User: The Type-1A pilin of Enterobacterales presents a groove with oily side chains inside and backbone hydrogen-bonding groups along its edges. How does a minibinder satisfy both?

Target: MHKFTFMLLAIFSAPLFADLGHVNLIMTGTVLQESCDISADTKNQTVTIGSFSSAEFKSVGSVTTAVPFTIQLNKCSPNISTAGVTFNGTQFGSDPTQLALTDTSGSGDLAVGVVVQVLDNNGPIALNSVNGTRYALHPGDKNKLPFSLRYQATQIPVKPGNGSAVLYFSMDYQ

Starting binder: MLSYDFGDTRSAQYYRMTARFYDDDDDDDDDETMVLRFNVDLLDEVLDLVRELAIERGAKRVTFTLRLQRNYPIRIR

Predicted starting complex, target first:
Amino acid sequence: MHKFTFMLLAIFSAPLFADLGHVNLIMTGTVLQESCDISADTKNQTVTIGSFSSAEFKSVGSVTTAVPFTIQLNKCSPNISTAGVTFNGTQFGSDPTQLALTDTSGSGDLAVGVVVQVLDNNGPIALNSVNGTRYALHPGDKNKLPFSLRYQATQIPVKPGNGSAVLYFSMDYQ
Amino acid sequence: MLSYDFGDTRSAQYYRMTARFYDDDDDDDDDETMVLRFNVDLLDEVLDLVRELAIERGAKRVTFTLRLQRNYPIRIR
């Protein structure tokens, strides 16, 4: 009966290659909770930049006066020290700071050759980035995070129309 | 830092994961950070991806944080 001897040789070869599917990997995760409340006024906020004419834009890259807005945080936990703000939206073209207009009214009268930019103290912010603008927080209700919005020309002439868009923001607390 | 988006992160809720990979010899450059944002229903798929990446890198340990994020609209006009 040579089956018995053949199995012993296979066992000797197999143990040298055993456990190729076994990996010594430790994965440790921590689930974090939200640490501030977004104020009611900040949820579903509407910002009016204002009307514009095509004559206001001298060249590609010309901008309107920036209009300020804030993200207001309440009930911030004393065990967090900073908040990051990221902005998400539909990017226009290849410039990550350019938010495409969106026909929020359904009227079909969007301006052509105009985009929206959101700004912090350092200038225009890249959309859809994992790294946001970071602010120091005070415990409690005293946290107002300043930003601004403007239009920017992407073509000349600008075709006048509605300058509507939707921007989204998310918070990252540390 | 590497960052990845999976699915439409403009949805009402998504996960933000920050993952760090550690090699078996404890090098100073084992602090590579990966940030992943993904829809909440993709958690299992992203965990499988992180596991596969750790194996490919020869990492012995992965640590991560997981945070539920919300997207809030700002309407512009």
């Amino acid at each position: 009966m040579h089956k018995f001897t053949f199995m012993l040789l296979a066992i000797f070869s197999a143990p040298l290659f055993a456990d190729l599917g076994h990996v010594n990997l430790i994965m440790t995760g921590t689930v974090l909770q939200e640490s501030c409340d977004i104020s009611a006024d900040t949820k579903n906020q509407t910002v009016t930049i204002g009307s514009f004419s095509s004559a206001e834009f001298k060249s590609v890259g010309s901008v309107t006066t920036a209009v300020p807005f804030t993200i207001q945080l309440n009930k911030c936990s004393p065990n967090i020290s900073t908040a990051g703000v990221t902005f998400n939206g539909t990017q226009f073209g290849s410039d990550p700071t350019q938010l495409a207009l969106t026909d929020t009214s359904g009227s079909g009268d969007l301006a052509v050759g105009v985009v929206v930019q959101v700004l912090d103290n350092n200038g225009p912010i890249a959309l859809n980035s994992v790294n946001g603008t970071r602010y120091a927080l005070h415990p409690g209700d005293k946290n107002k995070l300043p930003f601004s919005l403007r239009y920017q020309a992407t073509q000349i002439p600008v075709k006048p129309g509605n300058g509507s868009a939707v921007l989204y923001f998310s918070m990252d607390y540390q | 830092m590497l960052s990845y988006d999976f699915g439409d992160t403009r949805s009402a809720q998504y996960y933000r994961m920050t993952a760090r990979f550690y090699d078996d010899d404890d090098d100073d450059d084992d602090d590579e950070t990966m940030v992943l944002r993904f829809n909440v229903d993709l958690l299992d798929e992203v965990l499988d991806l992180v596991r596969e990446l750790a194996i490919e890198r020869g990492a012995k340990r992965v640590t991560f944080t997981l945070r539920l994020q919300r997207n809030y609209p700002i309407r512009i006009r």

Advisor: It lays a long terminal strand against the pilin's strands. All structures and binding effects here are model predictions, not experimental findings. Each step makes replacements in the parent, the best binder so far, and the residues they contact belong to the target.

User: The binder's terminal R77 touches T46 and pairs its backbone with V47 and I49. Any binding penalty from R77Q?

Advisor: None is predicted, and no bonus either. Glutamine keeps those contacts and adds T48, so the charge seems dispensable. The parent stays.

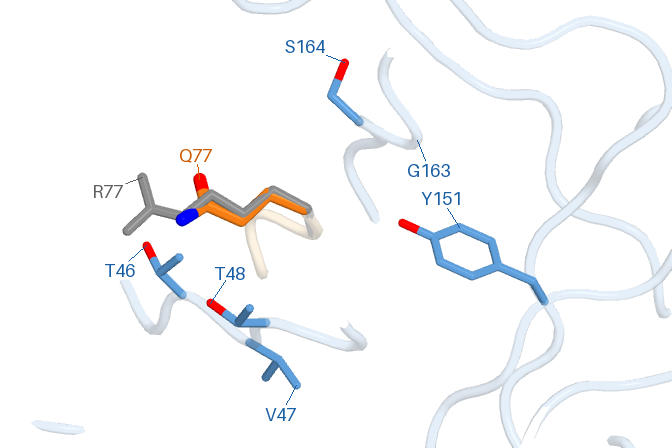
R77Q near target T46, V47 and T48, with the old side chain gray, the new one orange and target residues blue. Dashes in these pictures mark polar contacts in a single prediction; only those that persist from model to model count as bonds in the text.

User: Binder loop residue R10 hydrogen-bonds to T90 and rests on Y168. Imagine combining R10F with R77Q. How would affinity compare?

Advisor: Predicted affinity is comparable, so neither is kept. F10 moves to N88 and N128, Q77 hydrogen-bonds to T48, and binder I55 loses target V23. Gains and losses may cancel.

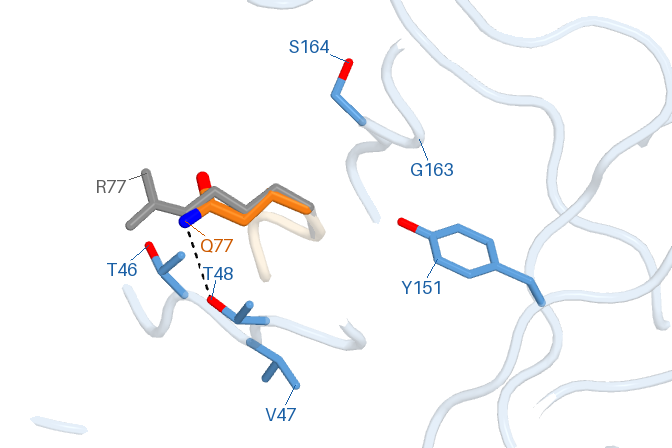
R77Q beside target T46, V47 and T48.

User: In the long strand, V62 touches M27, while Y72 contacts I38, K43 and F169. Assess whether V62L with Y72N damages binding.

Advisor: It doesn't; modelled binding is stable, and the parent stands. L62 keeps M27 and the backbone bonds to I26 and T28. N72 gives up I38 and K43 but retains contact and backbone pairing with F169, adding a hydrogen bond there. Binder V50 loses M27. The preserved pairing probably cushions these losses.

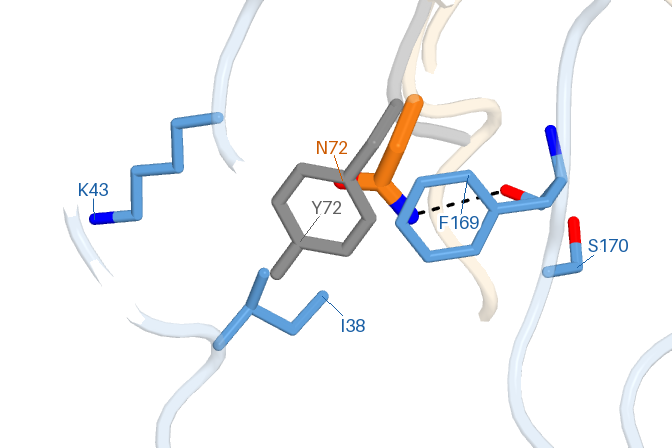
Y72N among target I38, K43, F169 and S170.

User: Any penalty from Y72L alone, replacing that same ring against I38, K43 and F169?

Advisor: No predicted penalty or bonus, so tyrosine stays. Leucine keeps I38 and F169, including the backbone pairing, but loses K43, and binder I55 leaves V23. An aromatic ring appears unnecessary here.

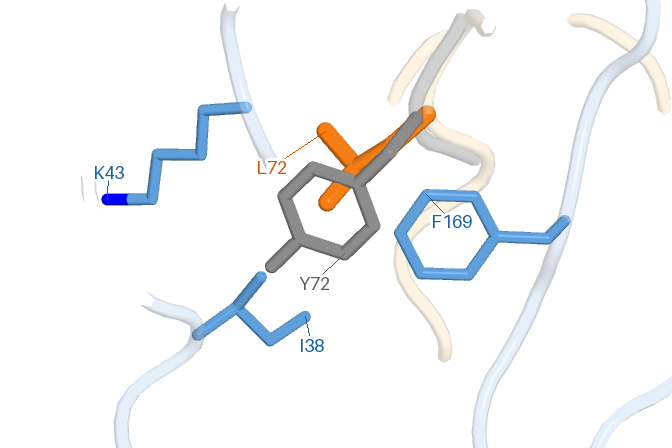
Y72L with target I38, K43 and F169.

User: Next along the strand, P73 lies against N44 and Y168. How would a version differing only by P73M compare?

Advisor: Its expected affinity is roughly unchanged, and proline remains. Methionine trades N44 for V166 while keeping Y168, and binder I76 gains L167. That may simply exchange similar amounts of packing.

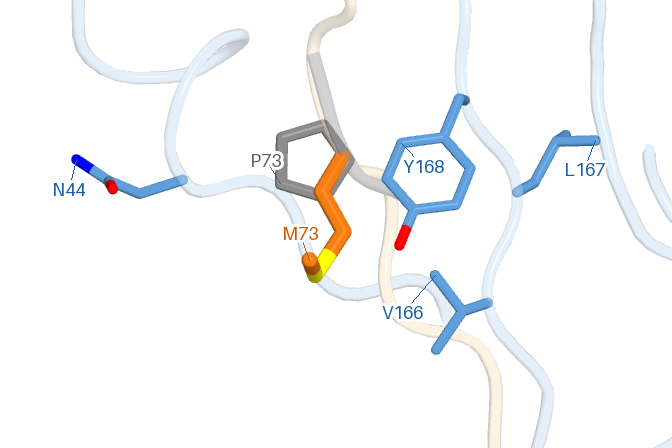
P73M near target N44, V166, L167 and Y168.

User: R37, on another binder strand, grazes N88, N128 and V130. Assess whether R37Q harms binding.

Advisor: It doesn't; computed binding holds steady, and the parent is retained. The shorter glutamine makes no lasting contact, suggesting that arginine's light touch contributes little in this parent.

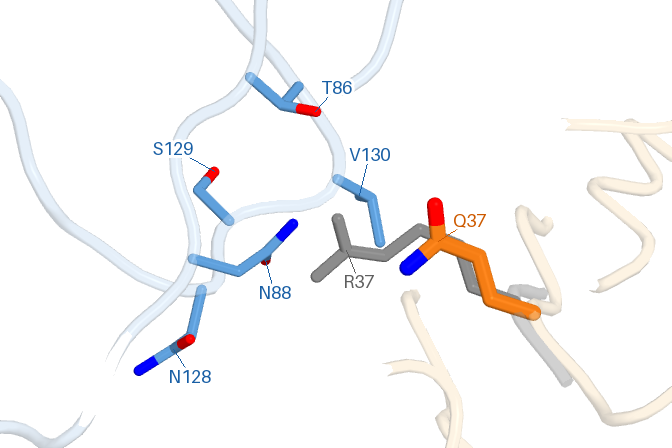
R37Q near target N88, N128 and V130.

User: Binder strand residue R16 forms a salt bridge with D172 and hydrogen-bonds to the V130 backbone. A59, in a loop, brushes L25. Any penalty from R16Q plus A59V?

Advisor: None in the prediction, and no gain, so both are set aside. Q16 loses both bonds and only skims D172, while V59 still just brushes L25. Exposed salt bridges compete with water, which may explain the tolerance, though R16Q isn't tested alone.

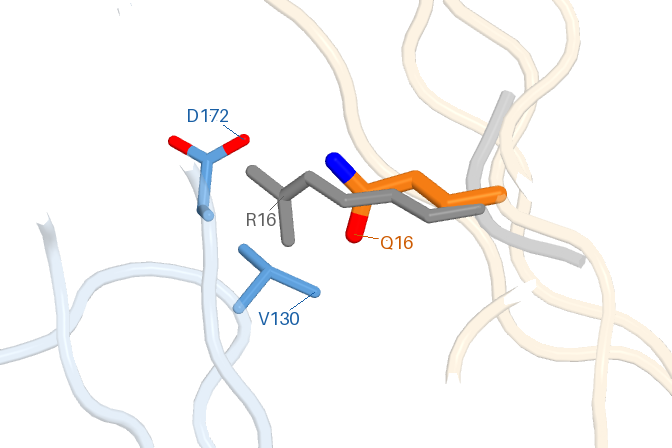
R16Q with target V130 and D172.

User: T9 sits in a binder loop with no persistent target contact. Imagine changing only that, with T9I. How would affinity compare?

Advisor: Predicted affinity is higher, and T9I enters the parent. Isoleucine only grazes N88, while binder R67 gains a hydrogen bond to the E34 backbone. The nonpolar side chain might settle the loop, but the contacts don't clearly explain the gain.

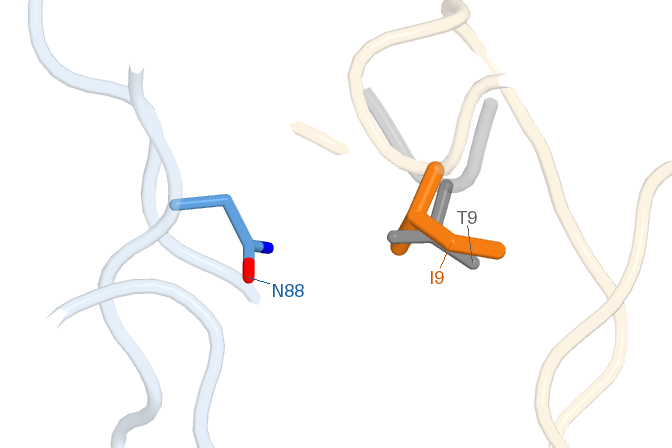
T9I beside target N88.

User: In the long strand, R75 touches T46 and pairs its backbone with Q45 and V47. Assess whether R75K damages binding.

Advisor: It doesn't; predicted binding is level, so arginine stays. Lysine reproduces those contacts, and binder R77 adds a hydrogen bond to T48. The backbone bonds presumably don't need arginine's particular side chain.

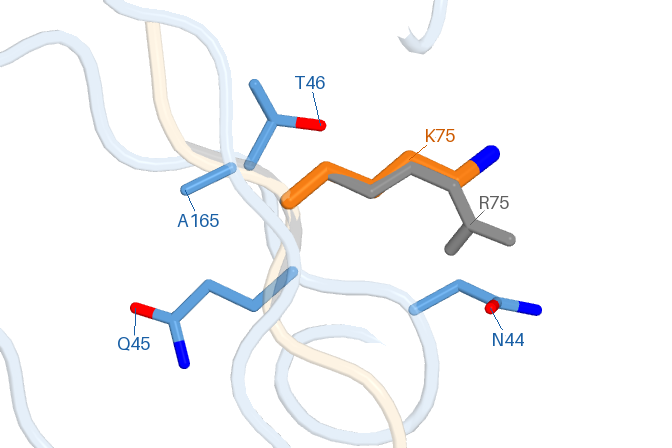
R75K near target N44, Q45 and T46.

User: E52, on the binder's helix, has no regular partner on the target. Any penalty from E52Q?

Advisor: The model shows neither penalty nor bonus, leaving the parent as it is. Glutamine also finds no steady partner, so this charge probably matters little to the interface.

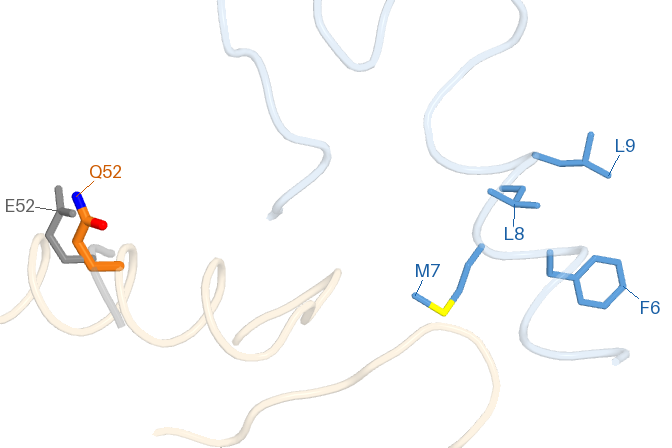
E52Q with target F6, M7, L8 and L9.

User: Return to R75, against T46 and paired with Q45 and V47. How would R75M compare with the parent?

Advisor: Expected affinity is comparable, and it isn't adopted. Methionine keeps those contacts and also reaches T104 and V166. With lysine equally tolerated, the shared backbone pairing seems more important than charge or extra packing.

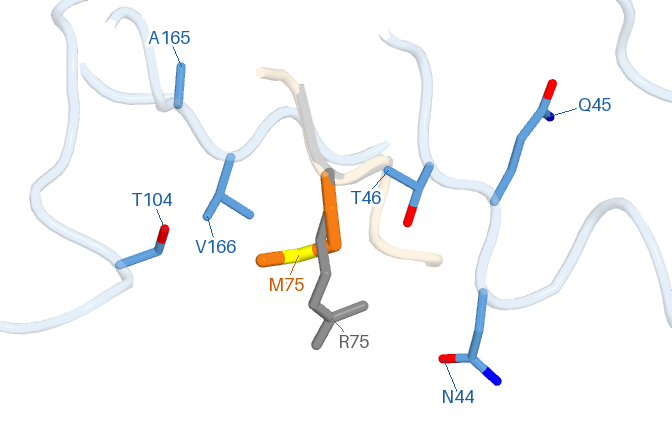
R75M among target Q45, T46, T104 and V166.

User: Helix residue R51 now touches M27, and Y72 still meets I38, K43 and F169. Assess whether R51M with Y72V hurts binding.

Advisor: It doesn't; modelled binding is stable, and neither carries forward. M51 covers both L25 and M27. V72 retains only F169, backbone pairing included. The two could offset each other, but that pairing survives in every variant at position 72, making it the likelier anchor.

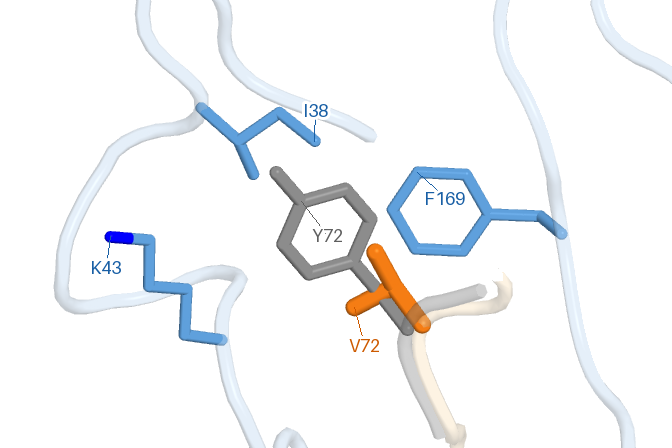
Y72V with target I38, K43 and F169.

User: R61, early in the long strand, lightly contacts L25 and I26. Any penalty from R61L?

Advisor: None is computed, nor any bonus, so the parent stands. Leucine sits more firmly against I26, a good chemical match, but perhaps too small a patch to matter.

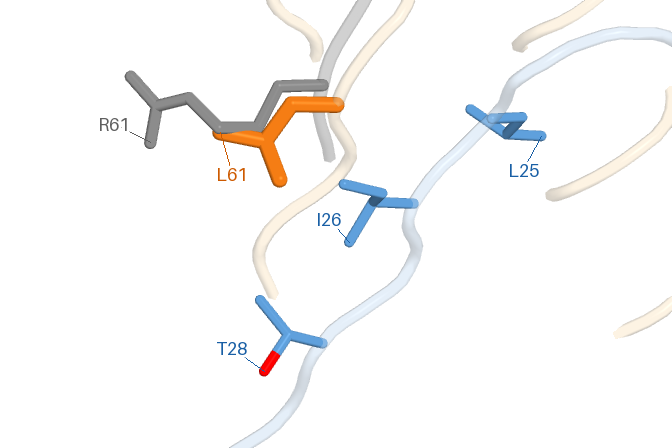
R61L near target L25, I26 and T28.

User: In that strand, Q69 hydrogen-bonds to the M171 backbone. Imagine the parent with only Q69M changed. How would affinity compare?

Advisor: It is predicted to be higher, and Q69M is carried forward. Methionine gives up the hydrogen bond and lies against D172, while binder R67 regains the salt bridge to D172 it has in the starting design. Methionine may shelter that pair from water, and it costs less to dehydrate than glutamine.

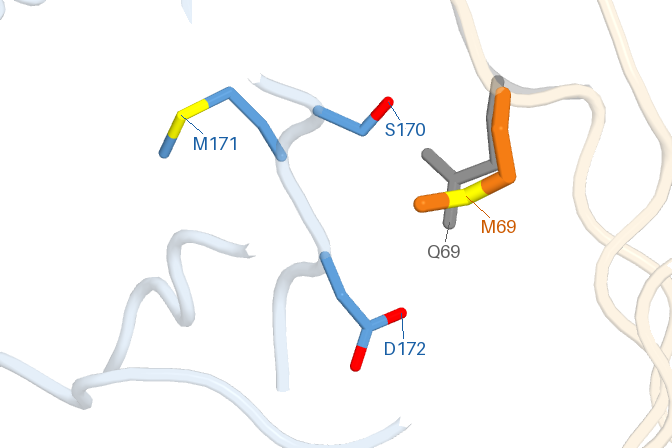
Q69M beside target S170, M171 and D172.

User: Loop residue R10 now contacts N88 and G89 and hydrogen-bonds to T90. Strand residue R70 bonds to S170 through its backbone. Assess whether R10Q with R70I damages binding.

Advisor: It doesn't; predicted binding improves, and both join the parent. Q10 hydrogen-bonds to the G89 backbone and touches G89 and Y168. I70 keeps the S170 bond, and binder M69 gains contact with S170. Glutamine may fit this polar patch better, and isoleucine favors strand geometry, but neither can be credited alone.

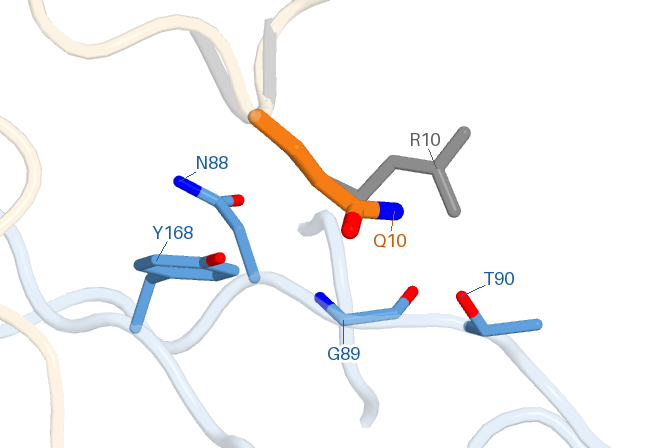
R10Q among target N88, G89, T90 and Y168.

User: Which design is best overall?

Advisor: The one carrying T9I, R10Q, Q69M and R70I. Its predicted binding is far better than the starting binder's, and its interface is modelled with confidence.

Final binder: MLSYDFGDIQSAQYYRMTARFYDDDDDDDDDETMVLRFNVDLLDEVLDLVRELAIERGAKRVTFTLRLMINYPIRIR

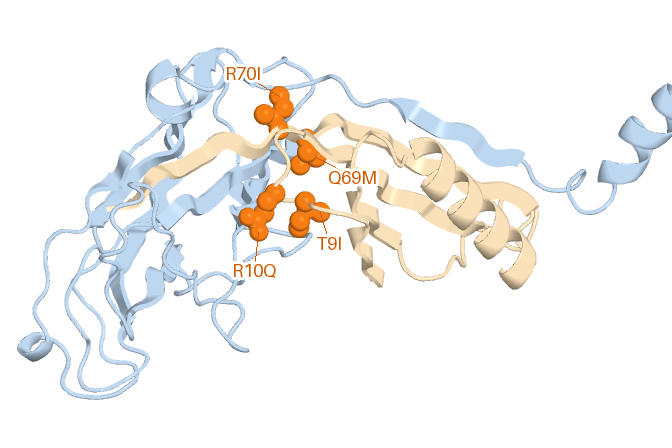
The final complex, with the target pale blue, the binder pale orange and side chains that differ from the start as orange spheres.

User: So what does this target want from a binder?

Advisor: The predictions favor a long strand with its backbone pairing intact. Binder K60, V62, F64 and L66 pair along target I26 to L32, and binder positions 72 and 74 to 77 pair with target A165, L167, F169, Q45, V47 and I49.

Hydrophobic side chains fill the groove: binder I74 meets target F69, L167 and F169, binder I76 meets I49, V116, L149 and A165, and binder F64 covers M27. Polar support comes from binder Y14 and N71 at target S170, and binder R67 at D172. None of these side chains is varied, so their importance is inferred from contacts.

The predicted gains come from nonpolar residues at binder positions 9 and 69, and from glutamine at 10 together with isoleucine at 70. Positions 72, 73, 75 and 77 tolerate varied chemistry. No step is predicted to weaken binding, so what to avoid is also an inference: disrupting the strand pairing, burying charge in the groove, or assuming that an added contact means tighter binding.